Shaping a nanobody against a YukD family protein

How does a binder cover a greasy patch of protein without stranding the polar groups around it? Aromatic and aliphatic side chains gain from leaving water, but charges and backbone amides need new partners when they do. That is the problem posed by this site on a YukD family type VII secretion protein from Faecalibacterium sp. An77. Every structure here, and every judgment that a replacement helps, harms or preserves binding, comes from computation rather than measurement.

The target sequence is: MDKILVTFEVPSLALRFDAWVPGFMTPEQLRPLLFSLLKGLTNDAYAPSGEEVFCRKDDSRLLPLTVSLRDMQVENGDHLLMF

The starting nanobody is: QVQLQESGGGLVQAGGSLRLSCAASGTIDSNYYMGWYRQAPGKEREFVAAILWNGSAYYADSVKGRFTISRDNAKNTVYLQMNSLKPEDTAVYYCAVLKLVSLRPGEDDYWGQGTQVTVSS

Predicted starting complex, target first:
């Protein structure tokens, strides 16, 4: 199993959740999957813009949309903000 | 429900090739990926390769350049072409359909029964 346990925080929704995601995925590939998950978590109230970005909570750096989580050295227990 | 059946395993000499197939009997949407994992005796199961519904493929470092994963959507089948086989590739190879993003480990994962690949020197 090549998944990473990541804490996602969505400040606009005041939501925080843990999820297992494959390390080979990029942020642009994760977005539609997280949209689907967030719609489920909010009973379809979540309305994504389609332009969401991710930031590392610890150093406030934006994640490049086309680089895998593994290549950006995201590890188990890391926190990513989505806004 | 998804059922998976692997085929194509066997005995091959080092430097040889094998092609594994995995037929899926259910519907697989874009929330899932198909992949191959392997387990040698006394070792933990390890990732080999994965393919997304859009055709994007990913490989473990140990097999990059030697193995190729591919998918035939019309047959609902994934393949693993294994070239330049080495004795250390000897393992039971498992096909899997795995949820890409999950709130719990193993949630909604589906596994085949495995097919033996043995590479002799």

Numbering runs sequentially along each chain, without an antibody scheme. The nanobody's framework and first two binding loops, CDR1 and CDR2, gather around target F24. Its CDR3 meets the strand carrying target W20 and the helix carrying L33 and L37. Each mutant is compared with the parent sequence, meaning the best design so far.

What does Y58R do in CDR2? It is predicted to weaken binding. Tyrosine lies against target F24 and hydrogen-bonds to Q29, whereas arginine keeps only the F24 contact. Binder Y33 gains contact with target P22, but that apparently does not make up for losing the ring and its bond.

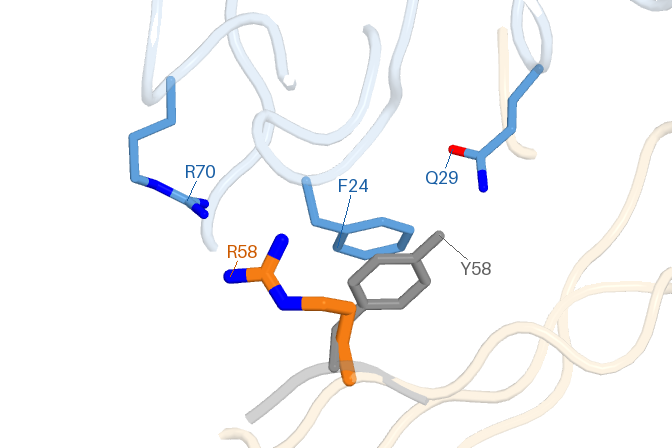
Y58R beside target F24, Q29 and R70, with the old side chain in gray, the new in orange and target residues in blue. Each close-up shows one of several predicted models, with close polar atoms joined by dashes; only those that persist from model to model count as bonds in the text.

What about N31L in CDR1 together with W53L in CDR2? The pair is expected to enhance affinity, and both are carried forward. Position 31 only grazes target L33 and S36 before and after, and position 53 has no lasting target contact. Binder Y33 gains contact with target P22, but it did so with Y58R too, so the contacts leave this gain unexplained.

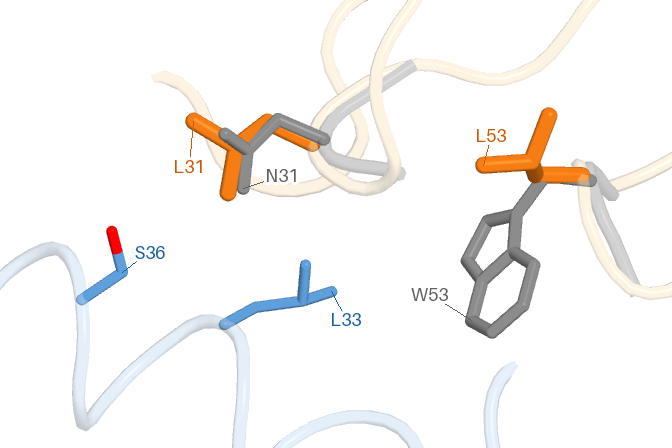
N31L and W53L, with target L33 and S36.

How does Y33R fare in CDR1? It scores below the parent sequence. Tyrosine hydrogen-bonds to target D2 and rests on P22 and F24, while arginine retains only F24. Binder S102 gains a hydrogen bond to target K3, but A50 loses target F24 and L100 loses M25. A flat ring seems to fit here better than a flexible, charged chain.

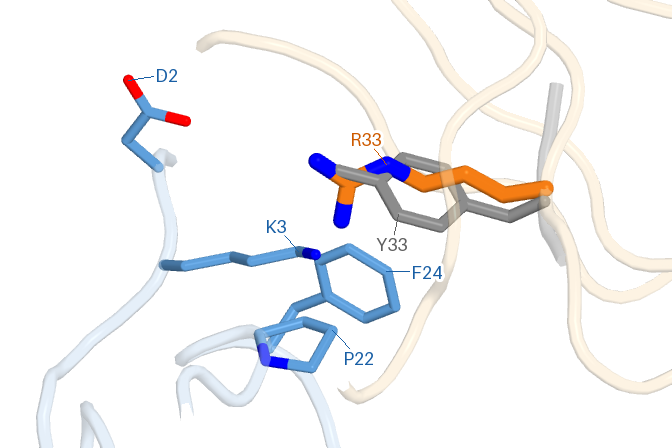
Y33R among target D2, K3, P22 and F24.

And P105E, in CDR3? This replacement is predicted to be beneficial and joins the parent sequence. Proline and glutamate both lie against target W20, so the contacts offer no explanation. Releasing proline's backbone constraint or adding a negative charge might matter.

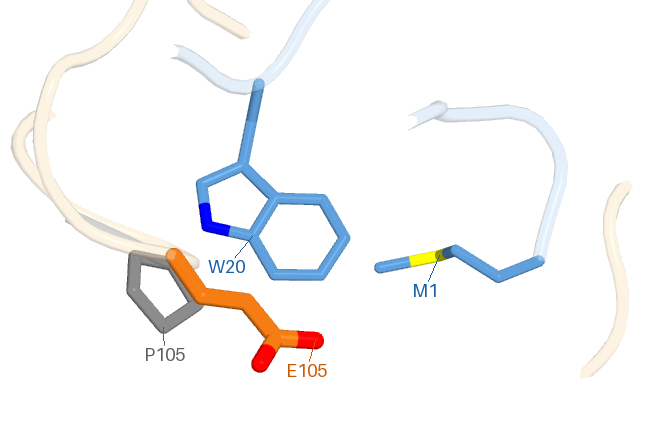
P105E with target M1 and W20.

What follows from combining L52I, Y58H, L100W and V101A? The mutant is predicted to diminish binding sharply. Position 52 stays marginal, and histidine keeps target F24 but loses the bond to Q29. Tryptophan adds target Q29 to leucine's contacts with M25 and L33. Alanine gives up valine's packing against target V21 and L33, plausibly leaving a gap, though no single replacement can be blamed.

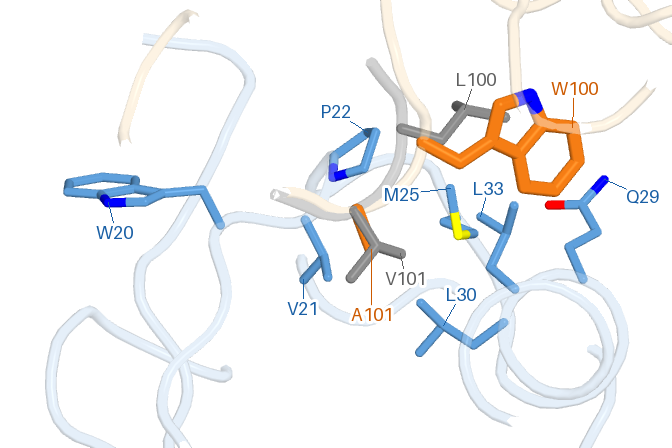
L100W and V101A near target W20, V21, M25, Q29 and L33.

What if V101A is paired with S102N, its CDR3 neighbor? Affinity is expected to fall steeply. Asparagine preserves the backbone hydrogen bond with target W20, leans on that residue and adds a bond to K3. Alanine, however, only brushes W20, V21 and L37 of the target. Lost hydrophobic packing is a likely cause, although V101A is not tested alone.

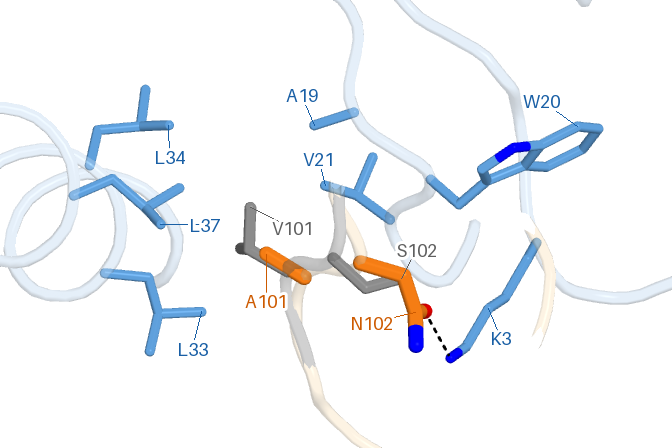
V101A and S102N with target K3, W20, V21, L33 and L37.

Does L100I alone make a difference? It is predicted to be neutral, and the parent sequence stands. Isoleucine keeps leucine's contacts with target M25 and L33 and adds P22. This hydrophobic surface appears to accept either isomer, and an extra contact need not be an improvement.

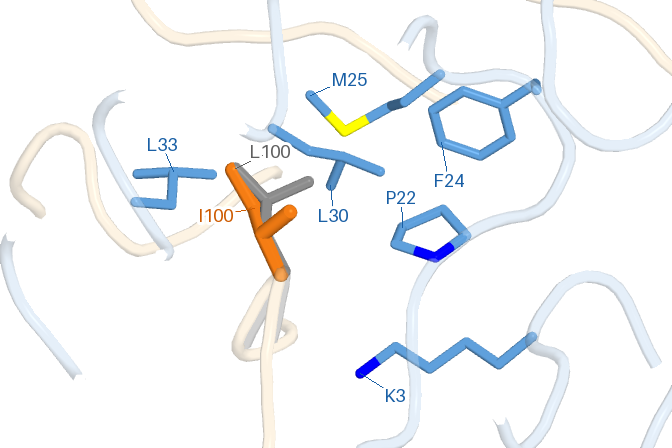
L100I beside target P22, M25 and L33.

How do L52Y, L98P, S102I and L103Y do together? They score far below the parent sequence, and no reliable bound arrangement emerges. In the parent, L52 and L98 scarcely reach the target, S102 pairs its backbone with target W20, and L103 lies against F17 and L37. Added bulk or a proline could distort CDR3, but the new contacts are unknown.

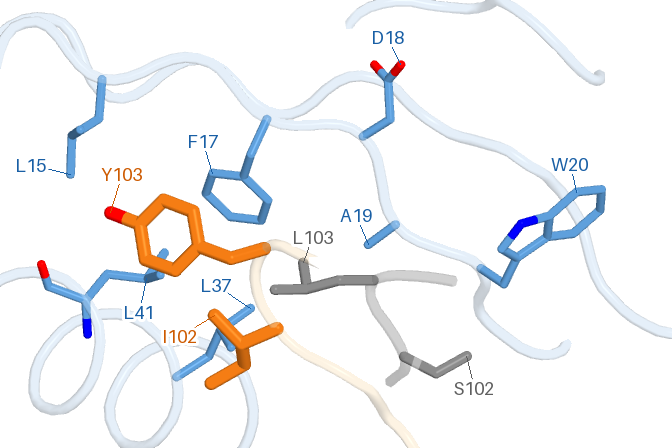
L103Y and S102I laid onto the earlier design's pose, with target F17, W20 and L37.

What happens when D29N in CDR1 accompanies L100I? Predicted binding is essentially unchanged, and neither is kept. Isoleucine again adds target P22. Binder position 29 has no stable target contact as aspartate or asparagine, which may be why removing its charge matters little.

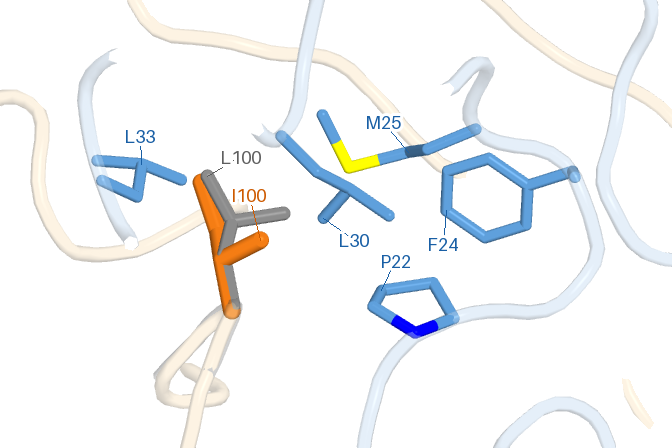
L100I with target P22, F24, M25 and L33.

What of L31R, L98N, K99P and R104S? This mutant is expected to reduce affinity greatly. Positions 31, 98 and 104 touch the target only lightly before and after, and proline retains the backbone hydrogen bond from position 99 to target K3. The contacts do not account for the loss; altered loop shape is one possibility.

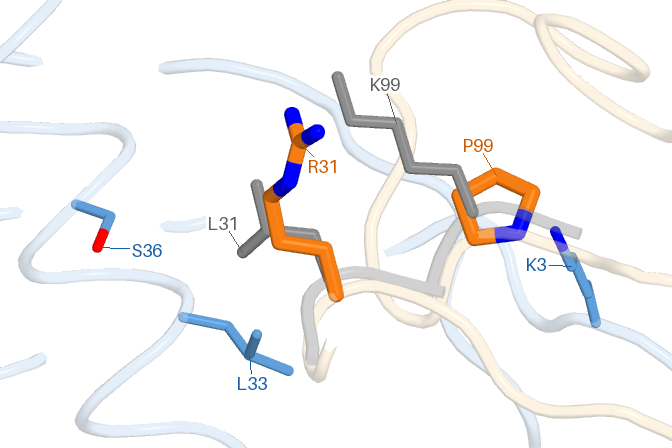
K99P and L31R with target K3, L33 and S36.

How does V101F change things? It is predicted to be deleterious. Phenylalanine keeps valine's contacts with target V21 and L33 and extends to F8, F17, A19, L34 and L37. Meanwhile binder L100 trades target L33 for F24, and L103 loses L37. The ring seems to reach deeper at its neighbors' expense. With the alanine mutants, this suggests a pocket suited to a medium-sized side chain.

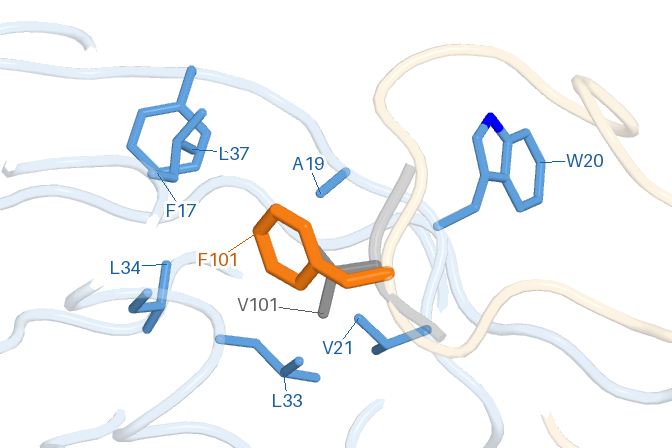
V101F among target F17, A19, V21, L33, L34 and L37.

What comes of Y58V with S102R? Binding is predicted to weaken severely, and the complex cannot be modelled with confidence. Valine lacks the ring and hydroxyl that served target F24 and Q29, while arginine could bring bulk and like charge close to target K3. Either might be responsible.

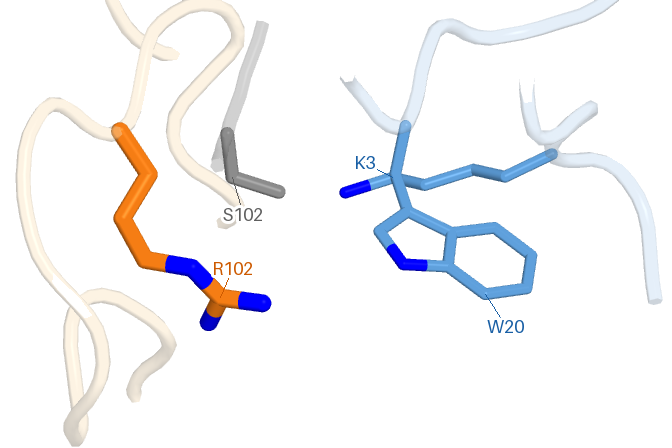
S102R laid onto the earlier design's pose, with target K3 and W20.

Where do Y33F, L98G, L100P and L103A lead? The mutant scores well below the parent sequence. Phenylalanine keeps target P22 and F24 and gains M1, but loses K3 and, lacking a hydroxyl, the bond to D2. Glycine remains peripheral, proline loses target M25, and alanine loses F17 and L37. Binder Y37 picks up target M1 and Y58 settles against Q29, while F47 leaves D2. The combined loss of packing and polar contact probably outweighs those gains.

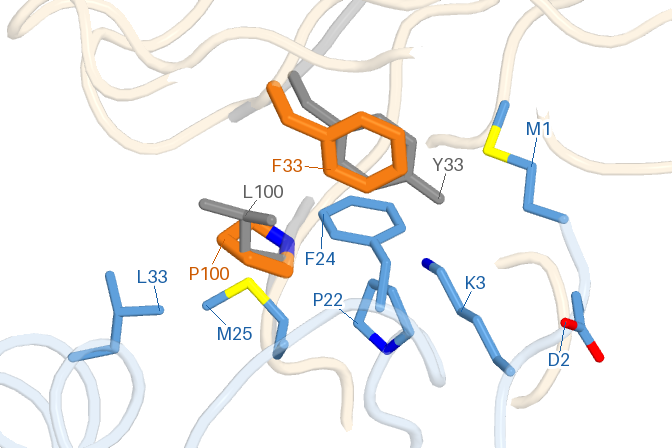
Y33F and L100P with target M1, D2, P22, F24, M25 and L33.

What about D29N, L98K, L100I and D108G together? They are predicted to boost binding, and all enter the parent sequence. Where leucine only skimmed target K3, K98 forms a salt bridge with D2. I100 adds target P22 and a backbone hydrogen bond to K3. Binder S102 also bonds to target K3, while Y33 loses contact with it. Positions 29 and 108 have no persistent target contact. Since D29N with L100I was neutral, the salt bridge is an attractive explanation, but D108G or the combination could contribute.

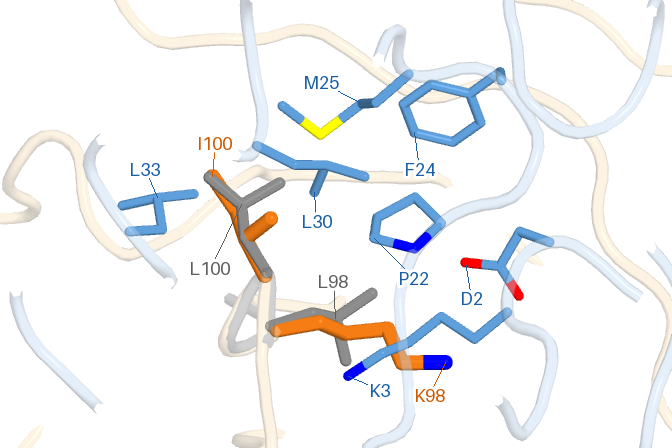
L100I and L98K with target D2, K3, P22, M25 and L33.

How do A50I, S102Y, L103V and E105V compare? They are expected to reduce affinity substantially. Positions 50, 103 and 105 keep their target partners, F24, L37 and W20. Y102 retains the backbone bond with target W20 and presses against W20 and K3, but loses serine's hydrogen bond to K3. Binder L31 and L52 gain target S36 and M25, yet Y33 loses D2, P22 and F24. Added bulk may be displacing that tyrosine.

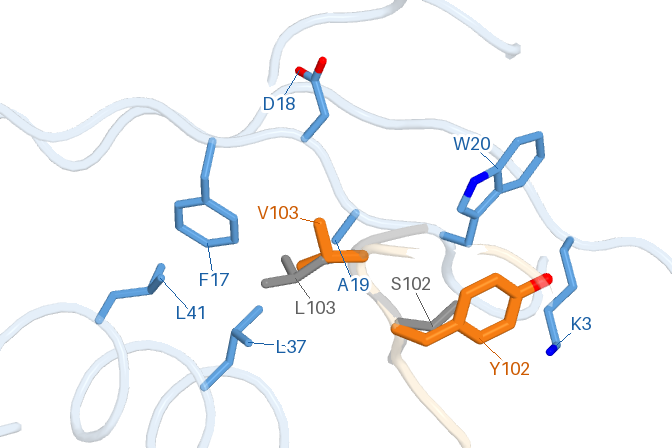
S102Y and L103V near target K3, F17, W20 and L37.

What does Y58R do in the present parent sequence? It is predicted to diminish binding markedly. Arginine lies against target F24 and bonds to its backbone, but the Q29 bond again disappears. Binder L52 gains target M25, and I100 loses its backbone bond to K3. One hydrogen bond, it seems, cannot simply stand in for another.

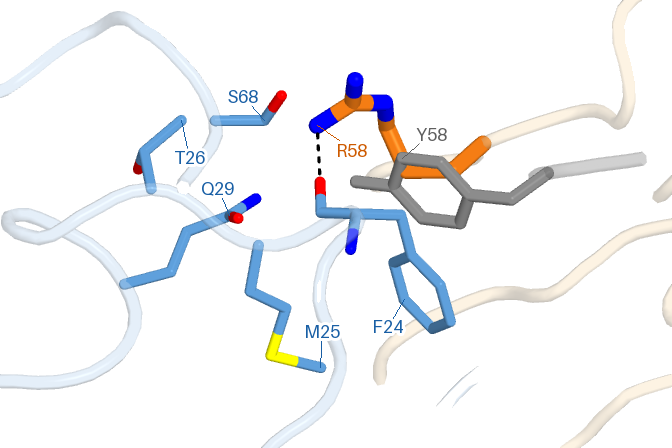
Y58R with target F24, M25 and Q29.

And A50I with I100D? The pair is predicted to be strongly deleterious. Position 50 still meets target F24. Aspartate loses target P22 and the backbone bond to K3, and sets a charge against nonpolar M25 and L33, probably at a cost in lost hydration. Binder F47 also loses target D2, and Y58 its bond to Q29. The effects of the two replacements cannot be separated.

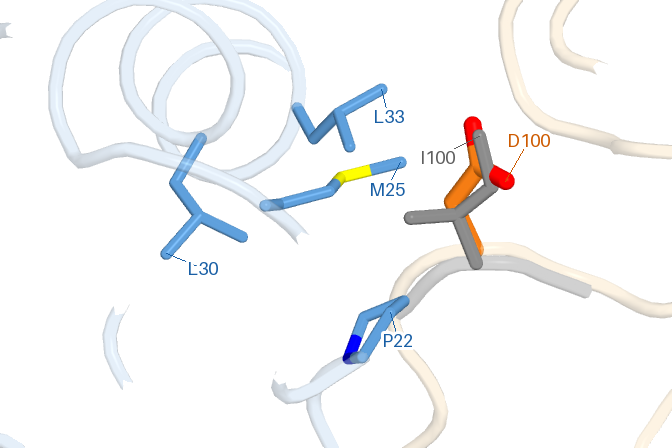
I100D beside target P22, M25 and L33.

What results from L31I with Y58I? This mutant scores far below the parent sequence and yields no trustworthy binding geometry. In the parent, L31 hardly meets target L33, whereas Y58 engages F24 and Q29. Losing the tyrosine is the likelier cause, consistent with the other mutants at position 58.

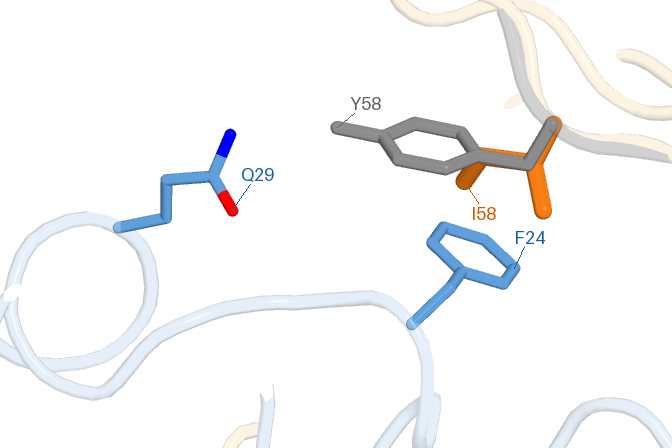
Y58I laid onto the earlier design's pose, with target F24 and Q29.

The best design overall carries D29N, N31L, W53L, L98K, L100I, P105E and D108G. It scores far above the starting nanobody, and its interface is modelled with confidence.

Its sequence is: QVQLQESGGGLVQAGGSLRLSCAASGTINSLYYMGWYRQAPGKEREFVAAILLNGSAYYADSVKGRFTISRDNAKNTVYLQMNSLKPEDTAVYYCAVKKIVSLREGEGDYWGQGTQVTVSS

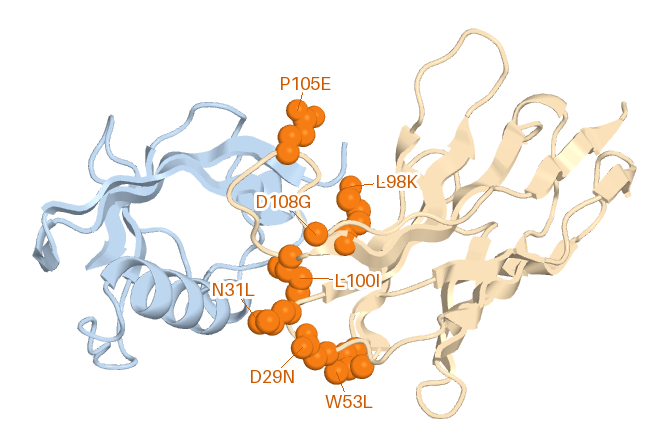
The final complex, with the target in pale blue, the binder in pale orange and side chains that differ from the start as orange spheres.

So what does this target want? Around target F24, the predictions favor binder tyrosines at 33 and 58, whose rings pack while their hydroxyls can reach target D2 and Q29. Binder F47 and a small A50 complete that cluster. Along the target's hydrophobic strand and helix, they favor leucine or isoleucine at binder position 100, valine at 101 and leucine at 103.

At the polar edge, the favored design offers K98 and Y37 to target D2, backbone bonds from positions 99 and 100 to K3, and a small S102 that bonds to K3 while pairing its backbone with W20. Glutamate is preferred over proline at binder position 105, for reasons that remain unclear.

The predictions argue against arginine in place of either anchoring tyrosine and against phenylalanine at 101. Less certainly, because these replacements come in groups, they discourage bulk at 50 and 102, alanine at 101 or 103, and a charge at 100.